The target is the monooxygenase YdhR from Microbacteriaceae.

Target sequence: MPIVLIMEYRTAGPFGADAADADRVLASDIVGEAGLQWKLWIEDEAAERSGGVYLFDTRADAERYAELQLSRLASAGIGEVEVKYFDVNEPLSLITRGIRL

Starting nanobody, numbered sequentially rather than by an antibody scheme: EVQLLESGGGLVQPGGSLRLSCAASGRALSDYITAWFRQAPGKERELVSEITFGGLTTYADSVKGRFTISRDNSKNTLYLQMNSLKPEDTAVYYCNAYTPFRGSKPNYWGQGTLVTVSS

In silico complex, binder last:
Amino acid sequence: MPIVLIMEYRTAGPFGADAADADRVLASDIVGEAGLQWKLWIEDEAAERSGGVYLFDTRADAERYAELQLSRLASAGIGEVEVKYFDVNEPLSLITRGIRL
Amino acid sequence: EVQLLESGGGLVQPGGSLRLSCAASGRALSDYITAWFRQAPGKERELVSEITFGGLTTYADSVKGRFTISRDNSKNTLYLQMNSLKPEDTAVYYCNAYTPFRGSKPNYWGQGTLVTVSS
């Protein structure tokens, strides 16, 4: 069962194109993450928050990644991270092309 | 929060090999992007090689094919295997660990280990 992971936290910036430049190495690195199908990089400049929406093959893959990422964020001084997991409703998501089989 | 200690430097003849180690303590090295830098006398510190969380590696053009970066998370240690050493590789080599996330970016350095390549 595919799992959506949402991780997001406060950041002062940058956002937009400057964020894309700053995070390019992280984006390249995560492409090889075990069980990751895709990541949407998300942000809200007005609220000063950023993070990701991830689709993983399994809950175990999502949980393993989140644990690693929380440790990395903690080492960067970022300790208040919102983490949420959602099962994907596959029949509905296929209709709207949110997943691909 | 992380302390870095380099070792393995020394005097070696051209064409020789050395393996540098950087032992980390305080925090897991897997929490950081890690790298080797070097500084030759009279020059600015330059990036030699970097390895990311997922193991992606980069190398300075001057060392490609001769140097290999690796990390052993179970030993909390970063390595640099240096083969086919040349006099121009003479420098103090520094271990570096940093967090790549926007906002706060802690950046840690070791004290350095001297590599001398000379006949």

All structures and effects on binding described here are predictions from modelled interfaces, and none has been measured.

## Pro106Val

Pro106, in the binder's CDR3, rests against Ala76 in a target helix. Introduced into the binder, Pro106Val gives an improved predicted affinity, and the mutant becomes the template, the best design so far on which further mutations are made. Valine keeps the Ala76 contact, and nearby binder Ser104 now meets target Ile78. Removing proline's backbone constraint may let this end of the loop settle more closely.

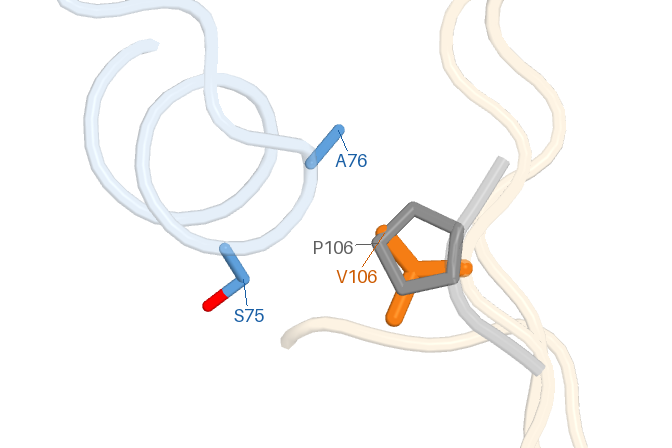
Pro106Val beside target Ser75 and Ala76, with the old side chain in gray, the new one in orange and target residues in blue. In every panel, a dashed line is a polar contact in that particular model; the text goes by what most predictions agree on, which may be fewer bonds.

## Tyr32Glu

Tyr32, in CDR1, lies against target Ser75. The predicted outcome of Tyr32Glu is a large loss of binding relative to the template. Glutamate only grazes Ser75, which suggests that a flexible, charged side chain, costly to remove from water, cannot replace the broad face of a ring.

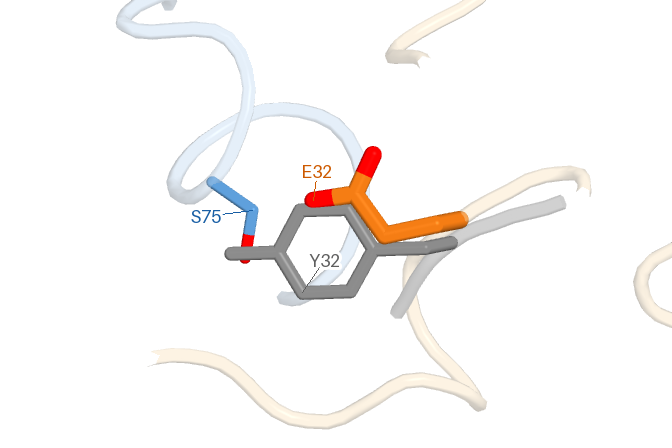
Tyr32Glu beside target Ser75.

## Pro100Leu

Pro100, in CDR3, sits against Leu26 in a target helix. By the model's reckoning, the Pro100Leu mutant is a far weaker binder than the template. It cannot be placed reliably on the target, so its contacts are unknown. Since leucine is also hydrophobic, the likely loss is proline's compact shape or its restraint on the backbone.

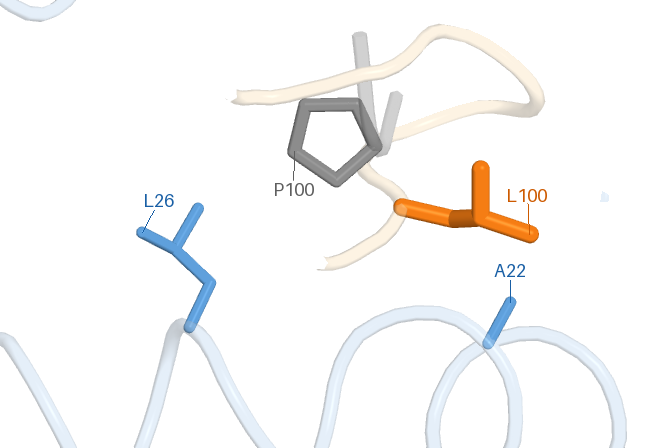
Pro100Leu with target Ala22 and Leu26.

## Phe53Gly

The ring of Phe53, in CDR2, touches both Leu26 and Arg72 of the target. With Phe53Gly, predicted binding deteriorates sharply against the template. No dependable bound arrangement emerges. Glycine removes a side chain that spans two helical segments and adds backbone freedom, and either change could be responsible.

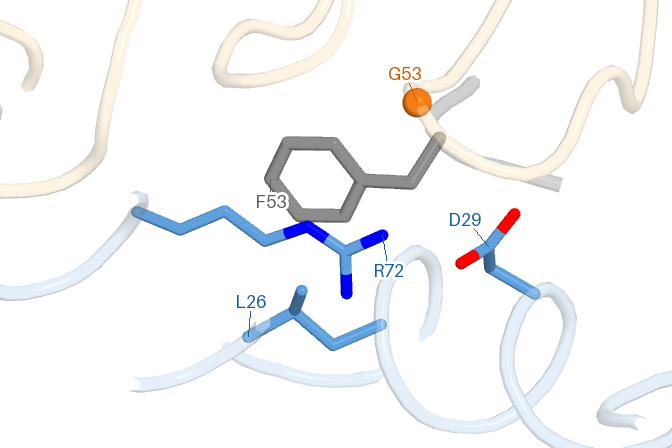
Phe53Gly, laid onto the template's pose, with target Leu26, Asp29 and Arg72.

## Tyr32Asp + Thr52Ala + Arg102Lys

In the template, Tyr32 touches target Ser75, and Thr52 in CDR2 hydrogen bonds to target Asp29. Arg102 in CDR3 lies along the target's Pro14, Ala19, Ala22 and Asp23, forming a salt bridge with Asp23 and hydrogen bonds to Ser50 and the Pro14 backbone. For Tyr32Asp + Thr52Ala + Arg102Lys, the direction of predicted binding is steeply downward.

Asp32 makes no lasting contact, and Ala52 touches target Asp29 without the hydrogen bond. Lys102 reaches only target Gly13 and Pro14, so its positive charge does not preserve the salt bridge. Binder Phe101 also loses target Leu26 and Gln69. New hydrogen bonds from the CDR2 backbone to Asp29 apparently do not compensate, and the loss cannot be assigned to any one mutation.

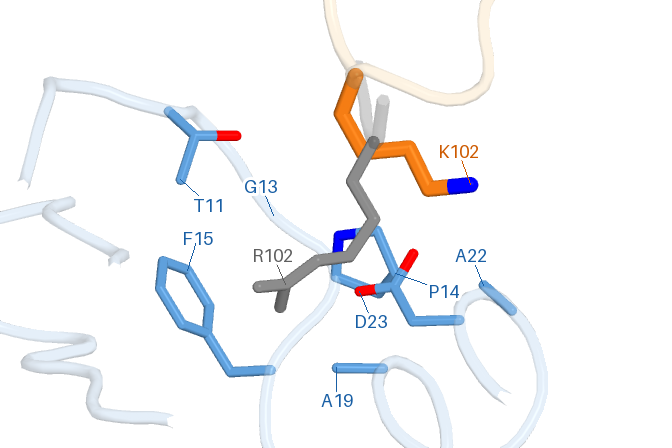
Arg102Lys among target residues including Gly13, Pro14, Ala19, Ala22 and Asp23.

## Tyr32Asn

Here a neutral amide replaces the binder ring that lies on target Ser75. Applied to the template, Tyr32Asn is expected to yield a much looser binder. Asn32 has no persistent contact, binder Arg27 shifts from target Ser75 to Ser71, and binder Ser104 leaves target Ile78. As a neutral residue fares poorly too, loss of the ring explains the results at position 32 better than negative charge does.

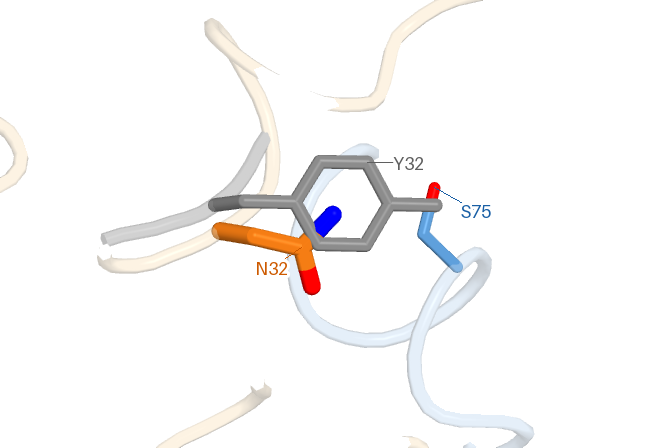
Tyr32Asn beside target Ser75.

## Ile33Phe

Ile33, in CDR1, only just reaches target Val25. Ile33Phe gives a computed affinity that is improved, and this mutant becomes the template. Phenylalanine lies against both Val25 and Leu26 of the target. The larger side chain probably covers hydrophobic helix surface that isoleucine leaves largely unused.

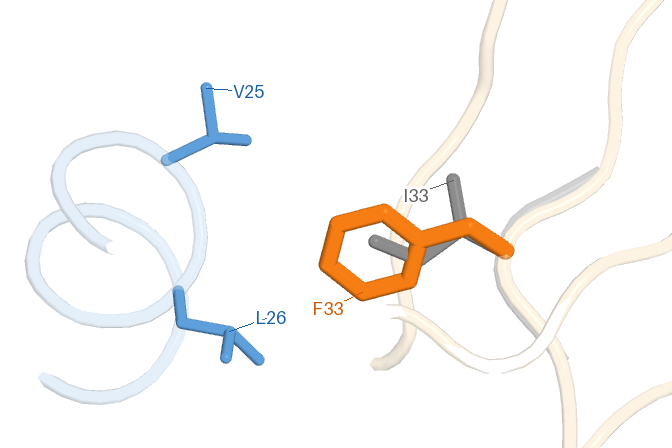
Ile33Phe with target Val25 and Leu26.

## Pro100Ser

A small polar residue now replaces binder Pro100 at its contact with target Leu26. The modelled outcome of Pro100Ser is a large loss of binding. Serine merely brushes target Asp23 and Leu26. Binder Arg102 gains contacts, including a salt bridge to target Glu43, but binder Leu56 loses target Ser28 and Asp29, and binder Thr99 loses target Ser75. These scattered changes suggest that proline helps set the fit of the wider interface.

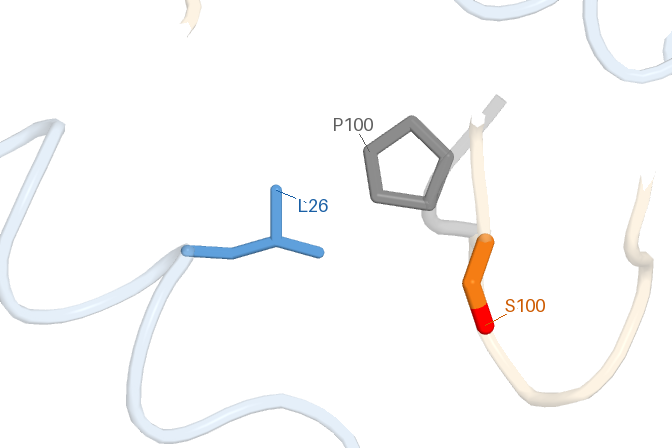
Pro100Ser beside target Leu26.

## Asp31Leu

Asp31, in CDR1, lies against target Ser71, Arg72 and Ser75 and hydrogen bonds to both serines. In the model, the Asp31Leu mutant is about as good a binder as the template, which keeps its aspartate. Leucine still rests on Ser71 and Arg72, but both hydrogen bonds disappear, as does the one from binder Arg27 to Ser75. Nonpolar packing and a lower cost of shedding water may offset these losses.

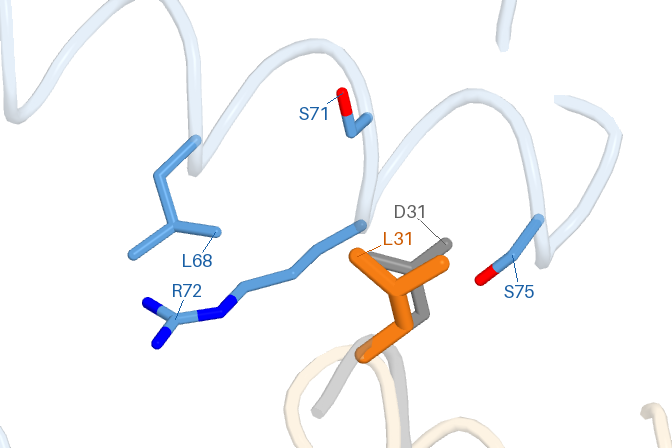
Asp31Leu with target Leu68, Ser71, Arg72 and Ser75.

## Tyr32Phe + Thr58Ser + Thr99Ser

Binder Tyr32 touches target Ser75, Thr58 in CDR2 has no stable contact, and Thr99 in CDR3 touches target Ser75 and Ala76. With Tyr32Phe + Thr58Ser + Thr99Ser, predicted binding improves over the template, and all three mutations are carried forward.

Phe32 keeps the Ser75 contact, consistent with the ring mattering more than its hydroxyl. Ser58 still has no steady partner, and Ser99 retains only Ala76. Binder Ser104 exchanges its contact with target Ile78 for a hydrogen bond to the Ala76 backbone. That bond may contribute, but none of the three mutations can be credited alone.

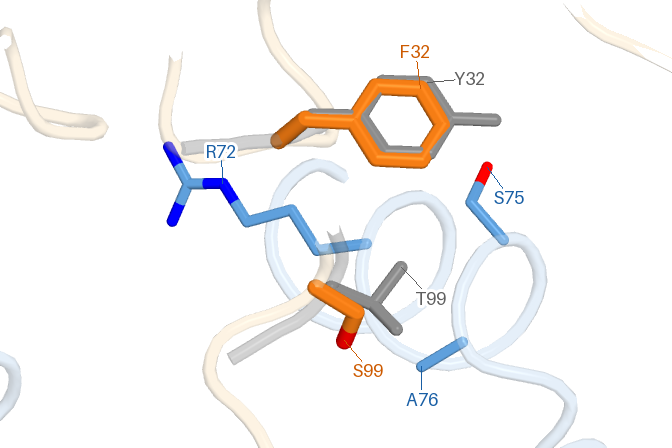
Thr99Ser and Tyr32Phe with target Arg72, Ser75 and Ala76.

## Phe53Leu

Binder Phe53 spans target Leu26 and Arg72, and in this template its backbone hydrogen bonds to target Asp29. Phe53Leu moves predicted binding downward. Leucine keeps only the Arg72 contact. Together with the glycine mutant, this suggests that the position needs the reach and flat surface of a ring to engage both helical segments.

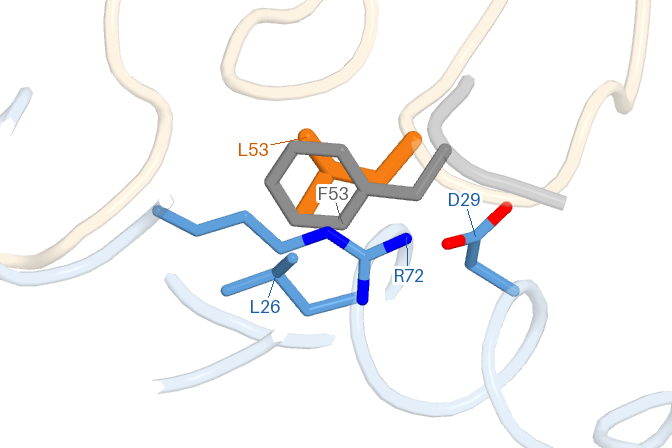
Phe53Leu with target Leu26, Asp29 and Arg72.

## Leu56Arg + Arg102Leu + Val106Phe

Leu56, in CDR2, rests on target Ser28 and Asp29. Binder Arg102 makes its polar bonds to target Pro14, Asp23 and Ser50, while binder Val106 touches target Ala76. Applied together, Leu56Arg + Arg102Leu + Val106Phe yield a far looser binder in the prediction.

Arg56 touches Ser28 and hydrogen bonds to its backbone, and Phe106 covers target Ala76 and Gly77. Leu102 preserves much of arginine's packing but none of its polar bonds. The hydrogen bonds from binder Phe53 and Ser104 to the target also vanish. Leaving Asp23 without its charged partner is a plausible cause, although the three effects cannot be separated.

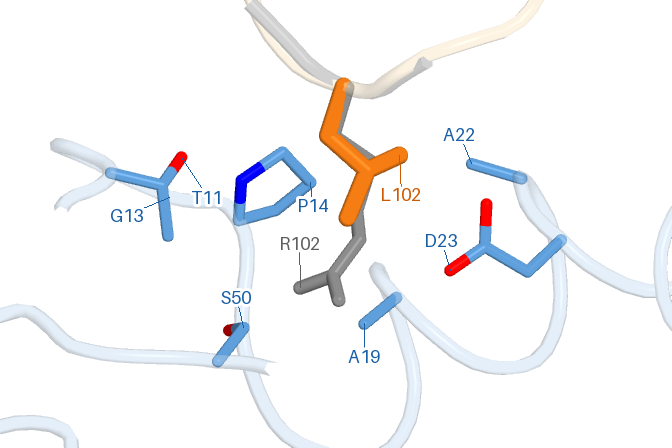
Arg102Leu among target residues including Pro14, Ala19, Ala22, Asp23 and Ser50.

## Asp31Ser

This mutation shortens binder Asp31, which bonds to target Ser71 and Ser75 and also touches Arg72. Introduced into the template, Asp31Ser gives a predicted affinity that is compromised. Serine keeps the hydrogen bond to Ser71 and the contact with Arg72, but no longer packs against either target serine. It probably covers too little of the helix.

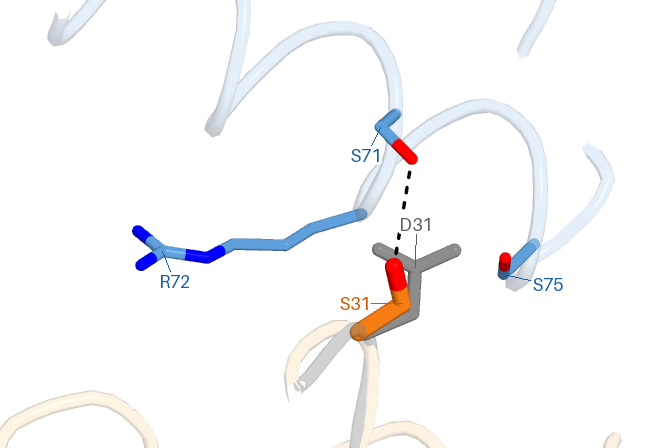
Asp31Ser with target Ser71, Arg72 and Ser75.

## Phe53Tyr + Ser99Thr + Arg102Asn

In the template, Phe53 bridges target Leu26 and Arg72, Ser99 touches target Ala76, and Arg102 holds its network around target Asp23. The computed outcome of Phe53Tyr + Ser99Thr + Arg102Asn is a loss of binding.

Tyr53 reproduces the phenylalanine contacts, and Thr99 regains target Ser75. Asn102 touches target Pro14 and hydrogen bonds to Asp23 and, through its backbone, to Thr11. It lacks the salt bridge, the bonds to target Pro14 and Ser50, and the packing on Ala19 and Ala22. The contacts point to position 102 as the likeliest source of the loss, though no mutant isolates it.

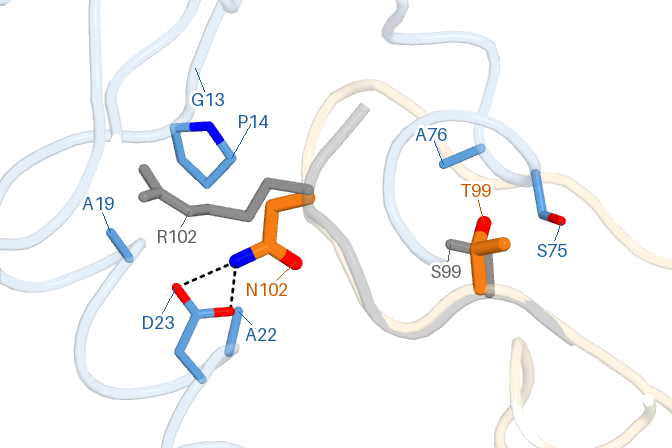
Arg102Asn and Ser99Thr with target residues including Pro14, Asp23, Ser75 and Ala76.

## Pro100Val

Valine is close in size to binder Pro100, the partner of target Leu26. According to the model, the Pro100Val mutant is a much weaker binder than the template. Its position on the target is too uncertain to assign contacts. With leucine, serine and valine all strongly disfavored, proline's restraint on the loop is a likelier requirement than a particular size or polarity.

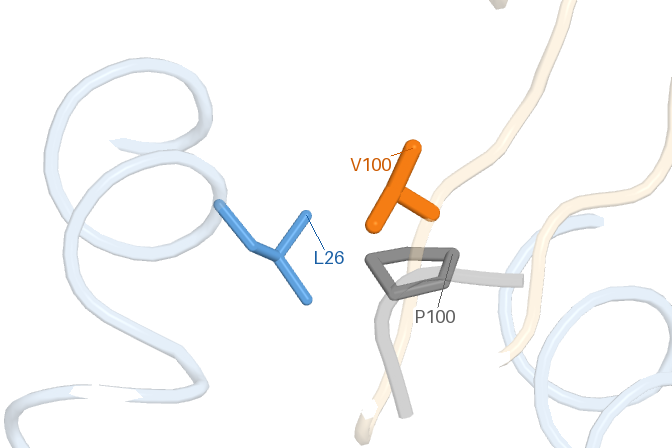
Pro100Val beside target Leu26.

## Asp31Gln

A longer, neutral side chain replaces binder Asp31 over target Ser71, Arg72 and Ser75. With Asp31Gln, predicted binding deteriorates against the template. Glutamine touches and hydrogen bonds to Ser75 alone. Aspartate and leucine both pack against Ser71 and Arg72 together, whereas serine and glutamine do not, so this coverage may matter more than the ability to hydrogen bond.

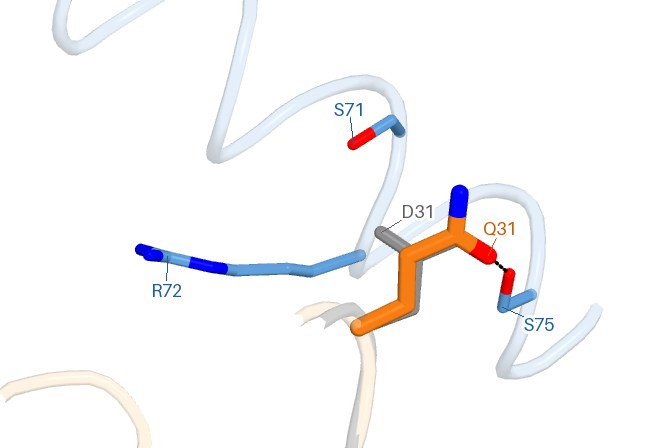
Asp31Gln with target Ser71, Arg72 and Ser75.

## Ser99Ala

Ser99Ala removes the hydroxyl from a binder residue that touches target Ala76. Predicted binding shows no real movement in either direction, and the template keeps serine. Alanine makes the same contact, which suggests that the hydroxyl contributes little.

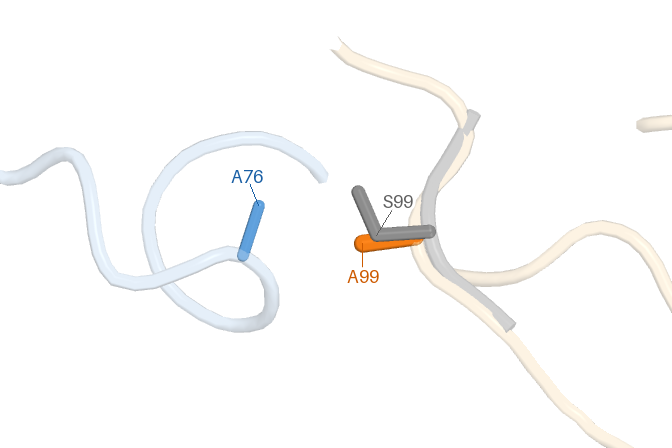
Ser99Ala beside target Ala76.

## The resulting design and the preferences of the target

The best design overall carries Tyr32Phe + Ile33Phe + Thr58Ser + Thr99Ser + Pro106Val. It is predicted to bind far better than the starting nanobody, and its interface is modelled with confidence.

Final sequence: EVQLLESGGGLVQPGGSLRLSCAASGRALSDFFTAWFRQAPGKERELVSEITFGGLTSYADSVKGRFTISRDNSKNTLYLQMNSLKPEDTAVYYCNAYSPFRGSKVNYWGQGTLVTVSS

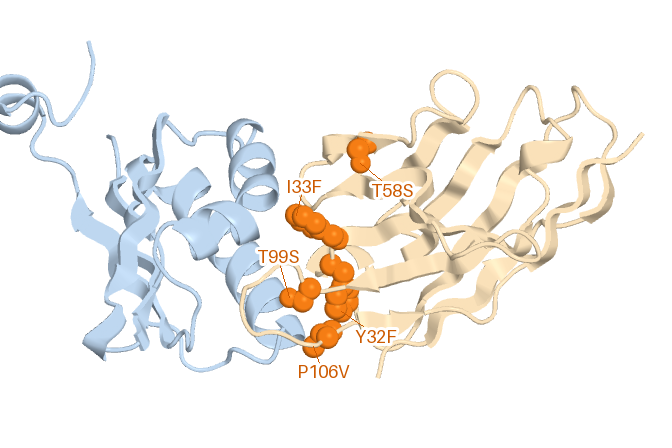
The final complex, with the target in pale blue, the binder in pale orange and the side chains that differ from the start as orange spheres.

The predictions favor a binder that surrounds target Leu26 with rings. Binder Phe33 covers it together with Val25, while binder Phe53 and Phe101 link it to the target helix bearing Arg72, although Phe101 is untested by mutation. Binder Pro100 completes this group and is best retained, and position 53 is best kept aromatic.

Along the target's Ser71 to Ala76 stretch, the models prefer an aromatic ring at binder position 32 over acidic or small polar residues. Position 31 is served by aspartate or leucine, and less well by serine or glutamine. A small residue such as serine or alanine suffices at position 99, and valine is preferred to proline at 106.

The target's acidic residues supply polar anchors, with Asp29 accepting hydrogen bonds from binder Thr52 and the CDR2 backbone, and Asp23 pairing with binder Arg102. The evidence for these two binder side chains comes only from combined mutants, but the predictions favor keeping both and avoiding replacements that preserve just the charge, the packing or part of the hydrogen bonding of that arginine.